Antibody Fv variants against a helix-turn-helix transcriptional regulator

Target, a helix-turn-helix transcriptional regulator: MKKKEDLPDCPVATTLQILGSKWKLFIIKDLLVRPWRFNELKNDLDGISQKVLTQSLRSMEEDGIIVRREIESRPPKIVEYALSPLGETLRPLIDEMRKWGNYYKTQVTK

Starting Fv, with each chain numbered sequentially: VH: EVQLVQSGAEVKKPGASVKVSCKASGYDFTSSYIHWVRQAPGQGLEWIGGIFVPYSVPRYRRKFQGRVTMTADTSTSTVYMELSSLRSEDTAVYYCTRANVKQVSFYFDYWGQGTLVTVSS VL: DVQVTQSPSSLSASVGDRVTITCRSSQSLKMINGINQLSWYLHKPGKAPQLLIYGASNLESGVPDRFSGSGSGTDFTLTISSLQPEDFATYYCLQSYISPLTFGQGTKVEIK

Structure prediction before any mutation:
């Protein structure tokens, strides 16, 4: 968990400190659609190692962006990852990144 | 001092719509996350949804999806909740409330005074 | 969805009594960072709900210290150490771990 005094003064830098990994952004994009199990995320995020996915999810949980949802509590337990109420506020950020990314692709492929 | 002031009581017939306002003051409204909670007579509190004001992006509880619309007007520091296709079971006191996050803890720190909506045939 | 269940549904007590109210969640509300996403509210008829406790155990500014919250994971307790006349109300827990946000059914504290 990051404390207020440990965050950059610049708000954009704060956002980068929380989200500054392509994998974290891709995880958020997936979780904006629905909750996902670990293996589902690993299979969808082509090229991610189990170690990197684990580290990314743990970091995002520590920052309060995602939570675990227990679907089946009796063994074998079934656990999904979902956006927290705080994490849900990231949708418009992801949408704007997509819009600008499409614009840039259009401009450079001319 | 943070305040949320809601519009007055409403009486509606089944099938009508109601639009409740919630005017905020005493803090930076443009960074608000406003939620709506209702209480039907003799019942507990029920979360309806919320709106992230910076982008006017709402999130609704599934049972209200398709019947509820939340909007924000930054020029008047006001959030609106509109509930359509009213039924008698929608009779309730509707509260707006501000979500706050402190050290990642998410909670409702300030509440409006409530708006009674009565749906009667 | 995550369900939270309060116990008891109602109780009768006298001024000065110690009152405890429990909230049990259908799944853990504890995040990996140690934060429990549970808050407690007081609600009187005709008035707005009032925040008492956030993060399971943090007393909101301006709330009397006779109120305290404890617990972690699935089991949480609100304690009023010495009940005052203004404390006769209905109390709710709220889980904010995952949407939809859900309240307990409420605990009505009545004068004996």
């Amino acid at each position: 968990m990051k404390k207020k005094e440990d965050l950059p003064d610049c708000p954009v830098a704060t956002t980068l400190q929380i989200l500054g990994s392509k994998w974290k952004l891709f995880i958020i994009k997936d979780l904006l659609v629905r909750p996902w199990r670990f293996n589902e995320l690993k299979n969808d995020l082509d090229g991610i190692s189990q170690k990197v996915l684990t580290q990314s999810l743990r970091s995002m949980e520590e920052d309060g962006i995602i939570v675990r949802r227990e679907i089946e509590s009796r063994p074998p337990k079934i656990v999904e990852y979902a956006l927290s109420p705080l994490g849900e506020t990231l949708r418009p950020l992801i949408d704007e990144m997509r819009k600008w990314g499409n614009y840039y692709k259009t401009q450079v492929t001319k | 001092e943070v305040q949320l002031v809601q519009s007055g009581a409403e009486v509606k017939k089944p099938g009508a719509s109601v639009k409740v306002s919630c005017k905020a003051s005493g803090y930076d409204f443009t960074s608000s996350y406003i939620h709506w909670v209702r209480q039907a007579p003799g019942q507990g509190l029920e979360w309806i949804g919320g709106i992230f004001v910076p982008y006017s992006v709402p999130r609704y509880r599934r049972k209200f999806q398709g019947r509820v619309t939340m909007t924000a007007d930054t020029s008047t520091s006001t959030v609106y909740m509109e509930l359509s296709s009213l039924r008698s079971e929608d009779t309730a006191v509707y509260y707006c409330t501000r979500a706050n996050v402190k050290q990642v803890s998410f909670y409702f720190d300030y509440w409006g005074q409530g708006t009674l909506v009565t749906v009667s045939s | 969805d995550v369900q939270v269940t309060q116990s008891p549904s109602s109780l009768s007590a006298s001024v000065g009594d110690r009152v405890t109210i429990t909230c049990r969640s259908s799944q853990s509300l504890k995040m990996i960072n140690g934060i429990n996403q549970l808050s407690w509210y007081l609600h009187k008829p005709g008035k707005a709900p009032q925040l008492l406790i956030y993060g399971a155990s943090n007393l909101e500014s301006g709330v009397p210290d006779r109120f305290s919250g404890s617990g972690s994971g699935t089991d949480f307790t609100l304690t009023i150490s010495s009940l005052q006349p203004e404390d006769f109300a209905t109390y709710y827990c709220l889980q904010s771990y995952i949407s939809p946000l859900t309240f307990g059914q409420g605990t009505k504290v009545e004068i004996k």

All structures here, and all rises, falls and ties in binding, are computed estimates rather than measurements.

1. With lysine in place of light Ile32, in CDR-L1, computed binding stays level. Isoleucine rests against target Glu61 and Glu62, whereas lysine keeps only Glu61 and comes near target Arg58 and Arg68. Repulsion from the arginines may cancel any attraction to the glutamates. The starting design remains the parent sequence, the best so far.

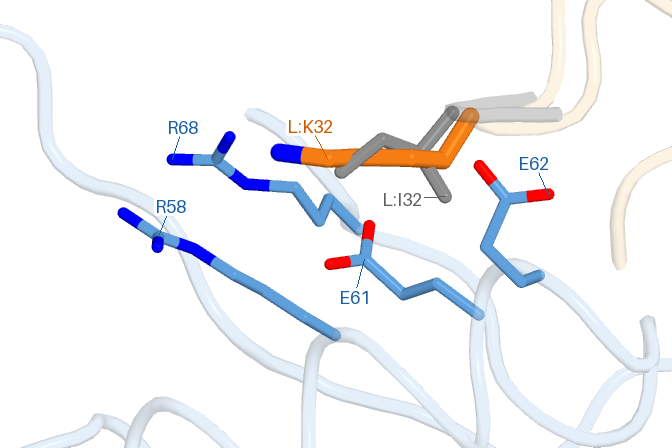
Lysine in place of light Ile32 near target Arg58, Glu61, Glu62 and Arg68, with the old side chain gray, the new one orange and target residues blue. The close-ups each come from a single predicted structure, whose polar contacts are dashed; a bond that most other predictions lack is treated as absent in the text.

2. Tryptophan in place of light Tyr97, in CDR-L3, sends computed binding down. Tyrosine lies along a target strand, touching Val67 and hydrogen bonding to the backbone of Arg68. The tryptophan variant cannot be placed reliably, so it is only an inference that the larger ring fits poorly.

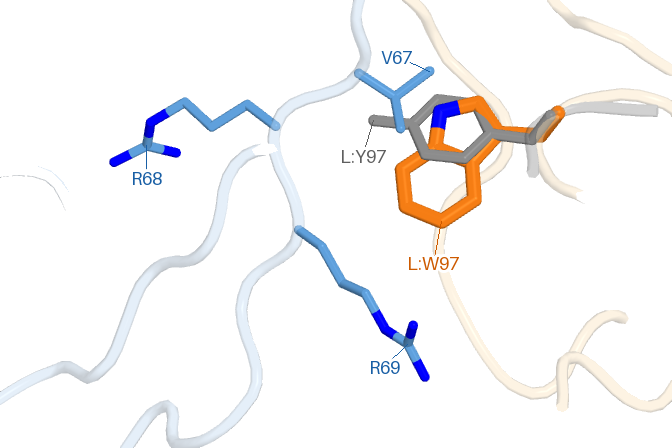
Tryptophan in place of light Tyr97, with target Val67, Arg68 and Arg69.

3. This step combines glycine in place of heavy Tyr55 (CDR-H2) with leucine in place of heavy Val104 (CDR-H3), and computed binding goes up sharply. Glycine only grazes target Pro92, where tyrosine rested, while leucine keeps valine's contact with target Met1 but loses Gly64. Meanwhile heavy Phe52 reaches target Pro92 and heavy Val57 reaches target Arg91. Removing the ring may let CDR-H2 settle against this helix, though neither replacement can be credited alone. Both enter the parent sequence.

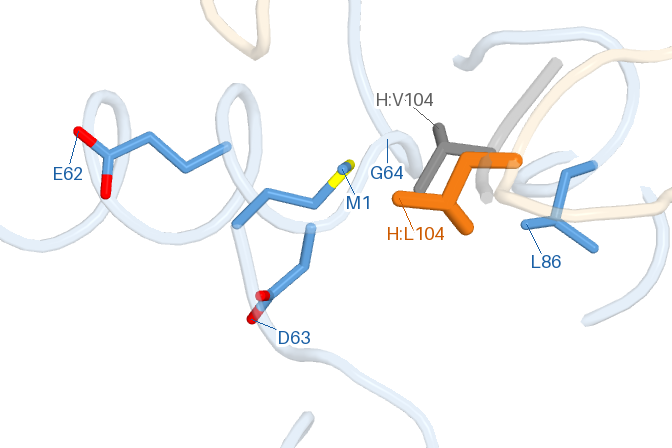
Leucine in place of heavy Val104, with target Met1, Asp63, Gly64 and Leu86.

4. Glutamine in place of heavy Phe52, in CDR-H2, brings computed binding down. Glutamine still touches target Thr89 and Pro92 and even adds a hydrogen bond to the Thr89 backbone. A broad aromatic face probably suits this patch better than a flexible amide, which must shed water to bind.

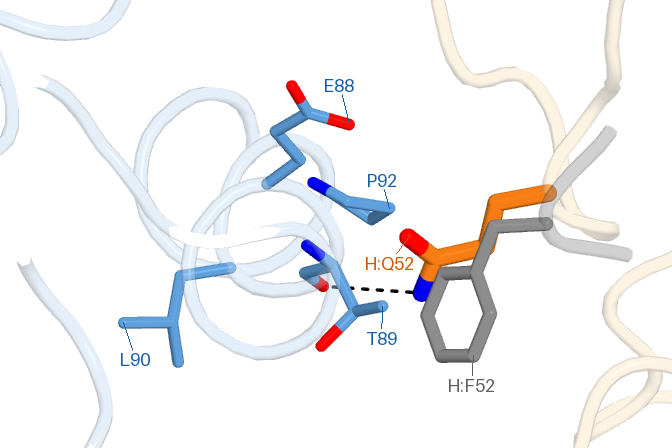
Glutamine in place of heavy Phe52, beside target Thr89 and Pro92.

5. With leucine in place of light Tyr97, computed binding goes down steeply. No dependable model emerges to show what becomes of tyrosine's contacts with target Val67 and Arg68. Leucine is hydrophobic but branched, which suggests that a nonpolar side chain cannot simply stand in for the flat ring.

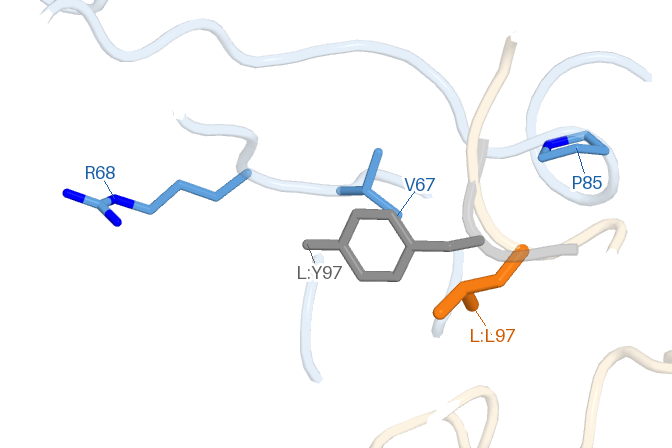
Leucine in place of light Tyr97, with target Val67, Arg68 and Pro85.

6. Serine in place of heavy Phe52 comes together with leucine in place of heavy Phe106, in CDR-H3, and computed binding goes down. Serine makes no lasting contact, giving up target Thr89 and Pro92, while leucine still meets target Pro85 as phenylalanine did. The lost helix contacts are a plausible cause, but either replacement could contribute.

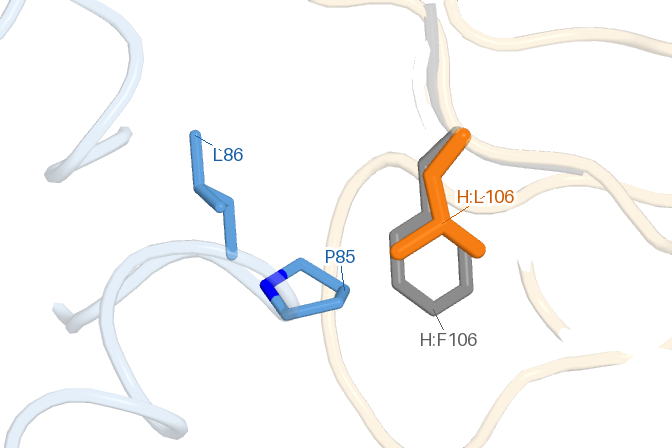
Leucine in place of heavy Phe106, beside target Pro85 and Leu86.

7. Asparagine in place of light Ser99, in CDR-L3, takes computed binding a long way down. The serine hydroxyl hydrogen bonds to target Glu88, which also forms a salt bridge with heavy Arg59. Asparagine can donate hydrogen bonds too, but may be too long for this spot. Its position is too uncertain to confirm that.

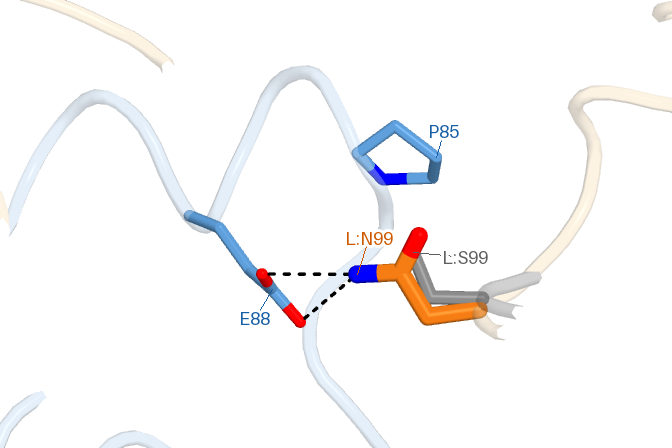
Asparagine in place of light Ser99, with target Pro85 and Glu88.

8. With glutamate in place of heavy Gly55, computed binding goes down sharply. Glycine just brushes target Pro92, and the glutamate variant yields no trustworthy arrangement of the complex. The loop may need glycine's small size or backbone freedom, or a negative charge may be unwelcome here.

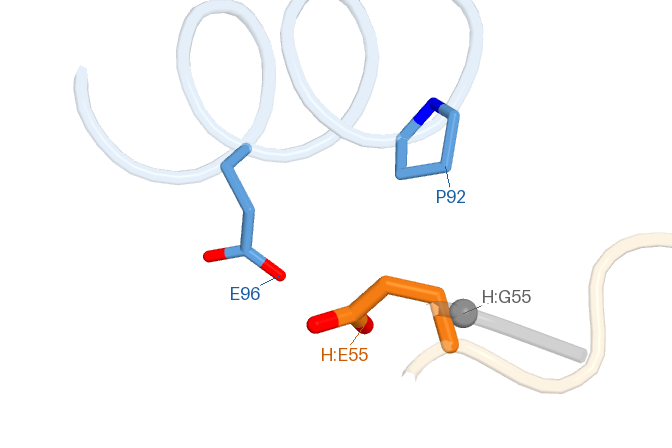
Glutamate in place of heavy Gly55, with target Pro92 and Glu96.

9. This step pairs valine in place of heavy Ala99 (CDR-H3) with leucine in place of light Tyr97, and computed binding goes far down. Alanine has no consistent target contact, tyrosine holds target Val67 and Arg68, and the variant's contacts are unresolved. The leucine caused a large drop alone in step 5, so little can be concluded about the valine.

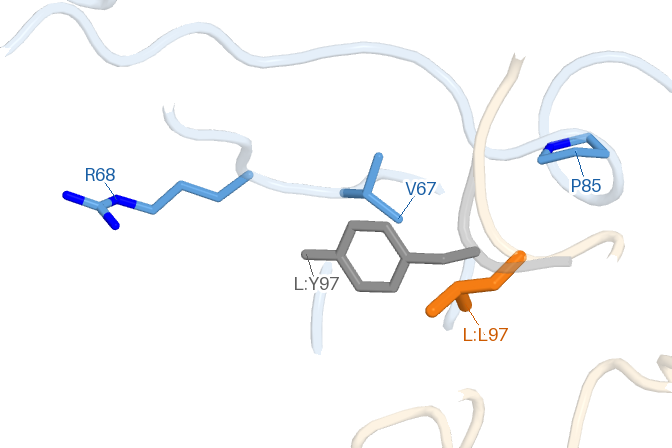
Leucine in place of light Tyr97, near target Val67, Arg68 and Pro85.

10. Glutamate in place of light Gln27 and tyrosine in place of light Asn33, both in CDR-L1, drive computed binding down steeply. Glutamate loses glutamine's faint contact with target Arg68 and Glu70. Asparagine touches target Met1 and Glu62 and hydrogen bonds to the Glu62 backbone, whereas tyrosine lies against target Lys2, Lys3 and Lys4. The Fv shifts as well: heavy Phe52 leaves target Thr89, heavy Val57 leaves target Pro92, and light Ile32 leaves target Glu61. New contacts, including a hydrogen bond from heavy Arg59 to the backbone of target Leu32, apparently do not compensate. Either replacement could be behind the shift.

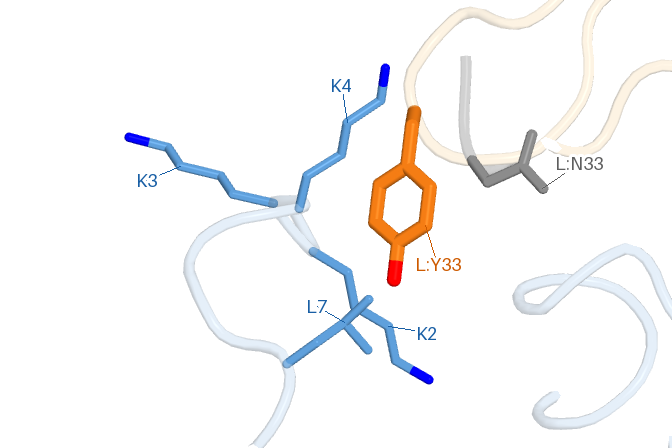
Tyrosine in place of light Asn33 near target Lys2, Lys3 and Lys4, with the old binder overlaid on the new pose.

11. With serine in place of heavy Val57, in CDR-H2, computed binding goes up. Valine touches target Arg91 and Pro92, and serine keeps only Pro92. In CDR-H3, however, heavy Val101 now meets target Leu86 and heavy Leu104 meets target Asp63. A smaller, polar residue may sit more comfortably beside the arginine and let the neighboring loop move closer. The serine joins the parent sequence.

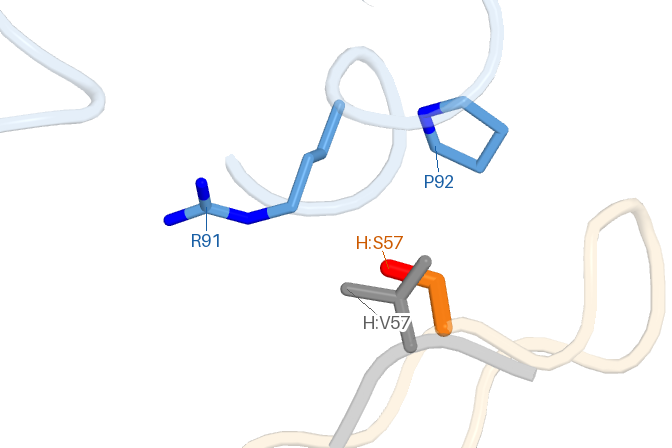
Serine in place of heavy Val57, beside target Arg91 and Pro92.

12. Phenylalanine in place of light Met31, in CDR-L1, moves computed binding down. Both side chains cover target Gly64 and Val67, and light Ile32 even gains contact with target Glu62, so the contacts do not explain the loss. Flexible methionine may follow this surface better than a rigid ring.

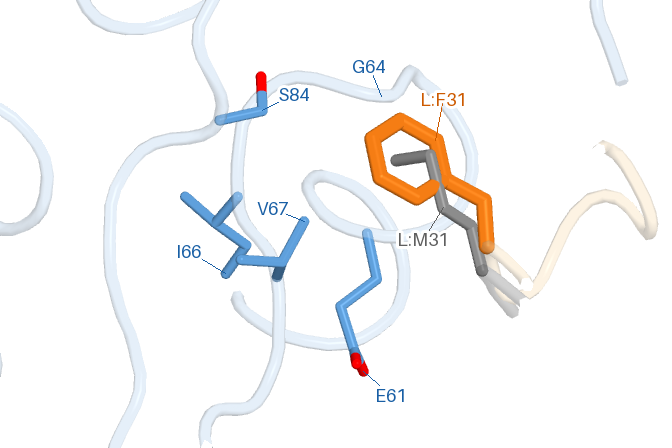
Phenylalanine in place of light Met31, with target Gly64, Ile66 and Val67.

13. Phenylalanine in place of heavy Ala99 sends computed binding up. Alanine has no regular partner on the target, while the ring reaches target Pro85. Heavy Phe106 also spreads onto target Ser84 and Leu86, although heavy Val101 lets go of the latter. Aromatic faces pair well with proline rings, and this one likely fills space that alanine leaves empty. It is carried into the parent sequence.

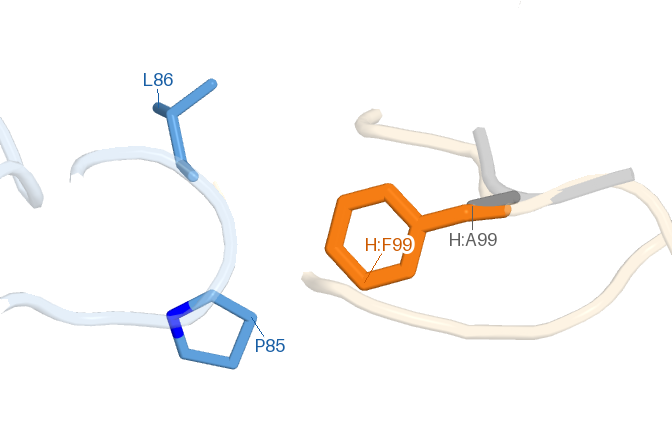
Phenylalanine in place of heavy Ala99, beside target Pro85 and Leu86.

14. With phenylalanine in place of light Tyr97, computed binding is essentially unchanged. The ring stays on target Val67, but the hydrogen bond to the target Arg68 backbone disappears with the hydroxyl. Light Gln27 gains a hydrogen bond to target Arg69, and light Met31 loses target Val67. Taken with the tryptophan and leucine results, this suggests that ring shape matters more than the hydroxyl. The parent sequence keeps tyrosine.

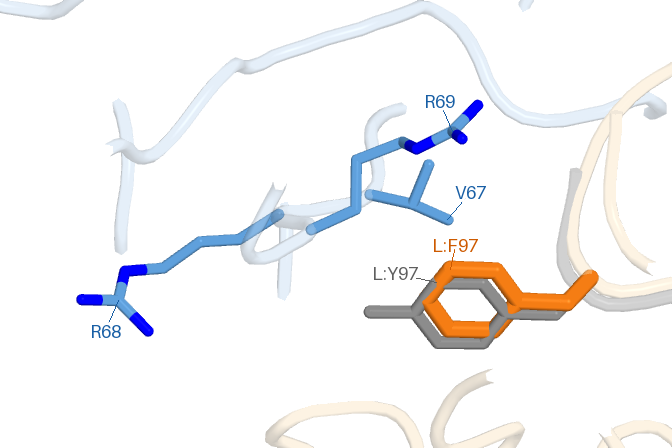
Phenylalanine in place of light Tyr97, with target Val67, Arg68 and Arg69.

15. Lysine in place of light Ile32, now on the current parent sequence, leaves computed binding about where it was. Either residue touches target Glu61, and lysine again sits near the positive charge of target Arg68. This mixed patch seems to offer no net reward for a cation, and isoleucine stays.

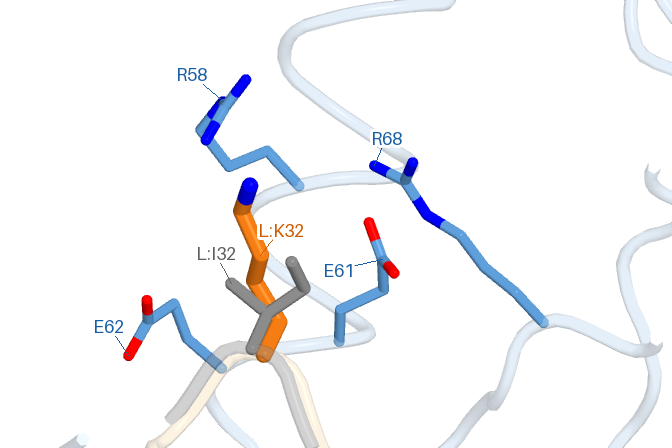
Lysine in place of light Ile32, among target Arg58, Glu61, Glu62 and Arg68.

16. With leucine in place of heavy Phe52, computed binding goes down. Leucine preserves the contacts with target Thr89 and Pro92, and light Gln27 gains one with target Glu70, so no missing partner explains the drop. Since both glutamine and leucine fall short, the aromatic surface itself probably matters.

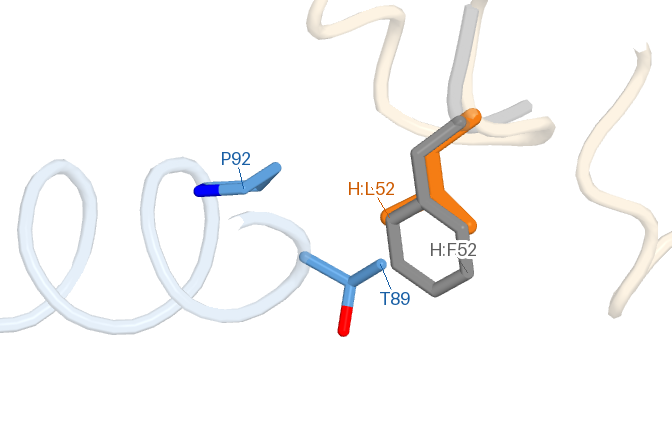
Leucine in place of heavy Phe52, beside target Thr89 and Pro92.

17. Tyrosine in place of heavy Phe99 is combined with methionine in place of heavy Phe106, and computed binding goes down sharply. Tyrosine still meets target Pro85, while methionine keeps target Pro85 and Leu86 but loses Ser84. Light Gln27 gains contact with target Glu70. These modest changes hardly account for so large a drop. Burying a hydroxyl or losing a ring could each be costly, and this step cannot separate them.

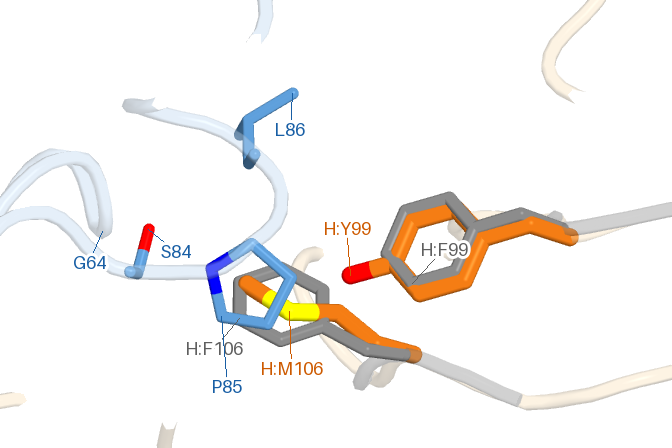
Tyrosine in place of heavy Phe99 and methionine in place of heavy Phe106, with target Gly64, Ser84, Pro85 and Leu86.

The best design is the parent sequence from step 13, with computed binding far above the start. It carries heavy Gly55, Ser57, Phe99 and Leu104, and its light chain is unchanged.

Final Fv: VH: EVQLVQSGAEVKKPGASVKVSCKASGYDFTSSYIHWVRQAPGQGLEWIGGIFVPGSSPRYRRKFQGRVTMTADTSTSTVYMELSSLRSEDTAVYYCTRFNVKQLSFYFDYWGQGTLVTVSS VL: DVQVTQSPSSLSASVGDRVTITCRSSQSLKMINGINQLSWYLHKPGKAPQLLIYGASNLESGVPDRFSGSGSGTDFTLTISSLQPEDFATYYCLQSYISPLTFGQGTKVEIK

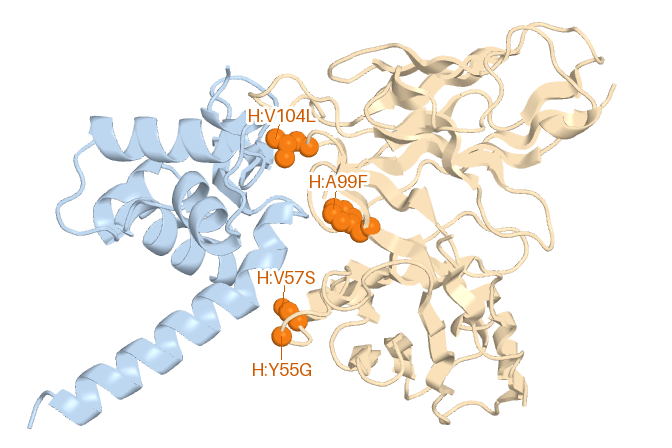
The whole final complex, with the target pale blue, the binder pale orange and side chains that differ from the start as orange spheres.

On the heavy chain, the predictions favor aromatic rings against the target's prolines: Phe99 and Phe106 at the target loop around Pro85, and Phe52 at the target helix bearing Thr89 and Pro92, supported by heavy Tyr33. Nearby they favor small residues, with serine at heavy 57 and glycine at heavy 55, although the gain with glycine is seen only together with heavy Leu104. Target Glu88 is the modelled polar anchor, pairing with heavy Arg59 and light Ser99.

On the light chain, the predictions favor tyrosine or phenylalanine at 97 against target Val67, methionine at 31, and keeping Asn33 with its hydrogen bond to the target Glu62 backbone. Light 32 accepts either isoleucine or lysine.

The predictions argue against nonaromatic residues at heavy 52, glutamate at heavy 55, leucine or tryptophan at light 97, asparagine at light 99 and phenylalanine at light 31. They also disfavor light Glu27 with Tyr33, and heavy Tyr99 with Met106, each assessed only as a pair.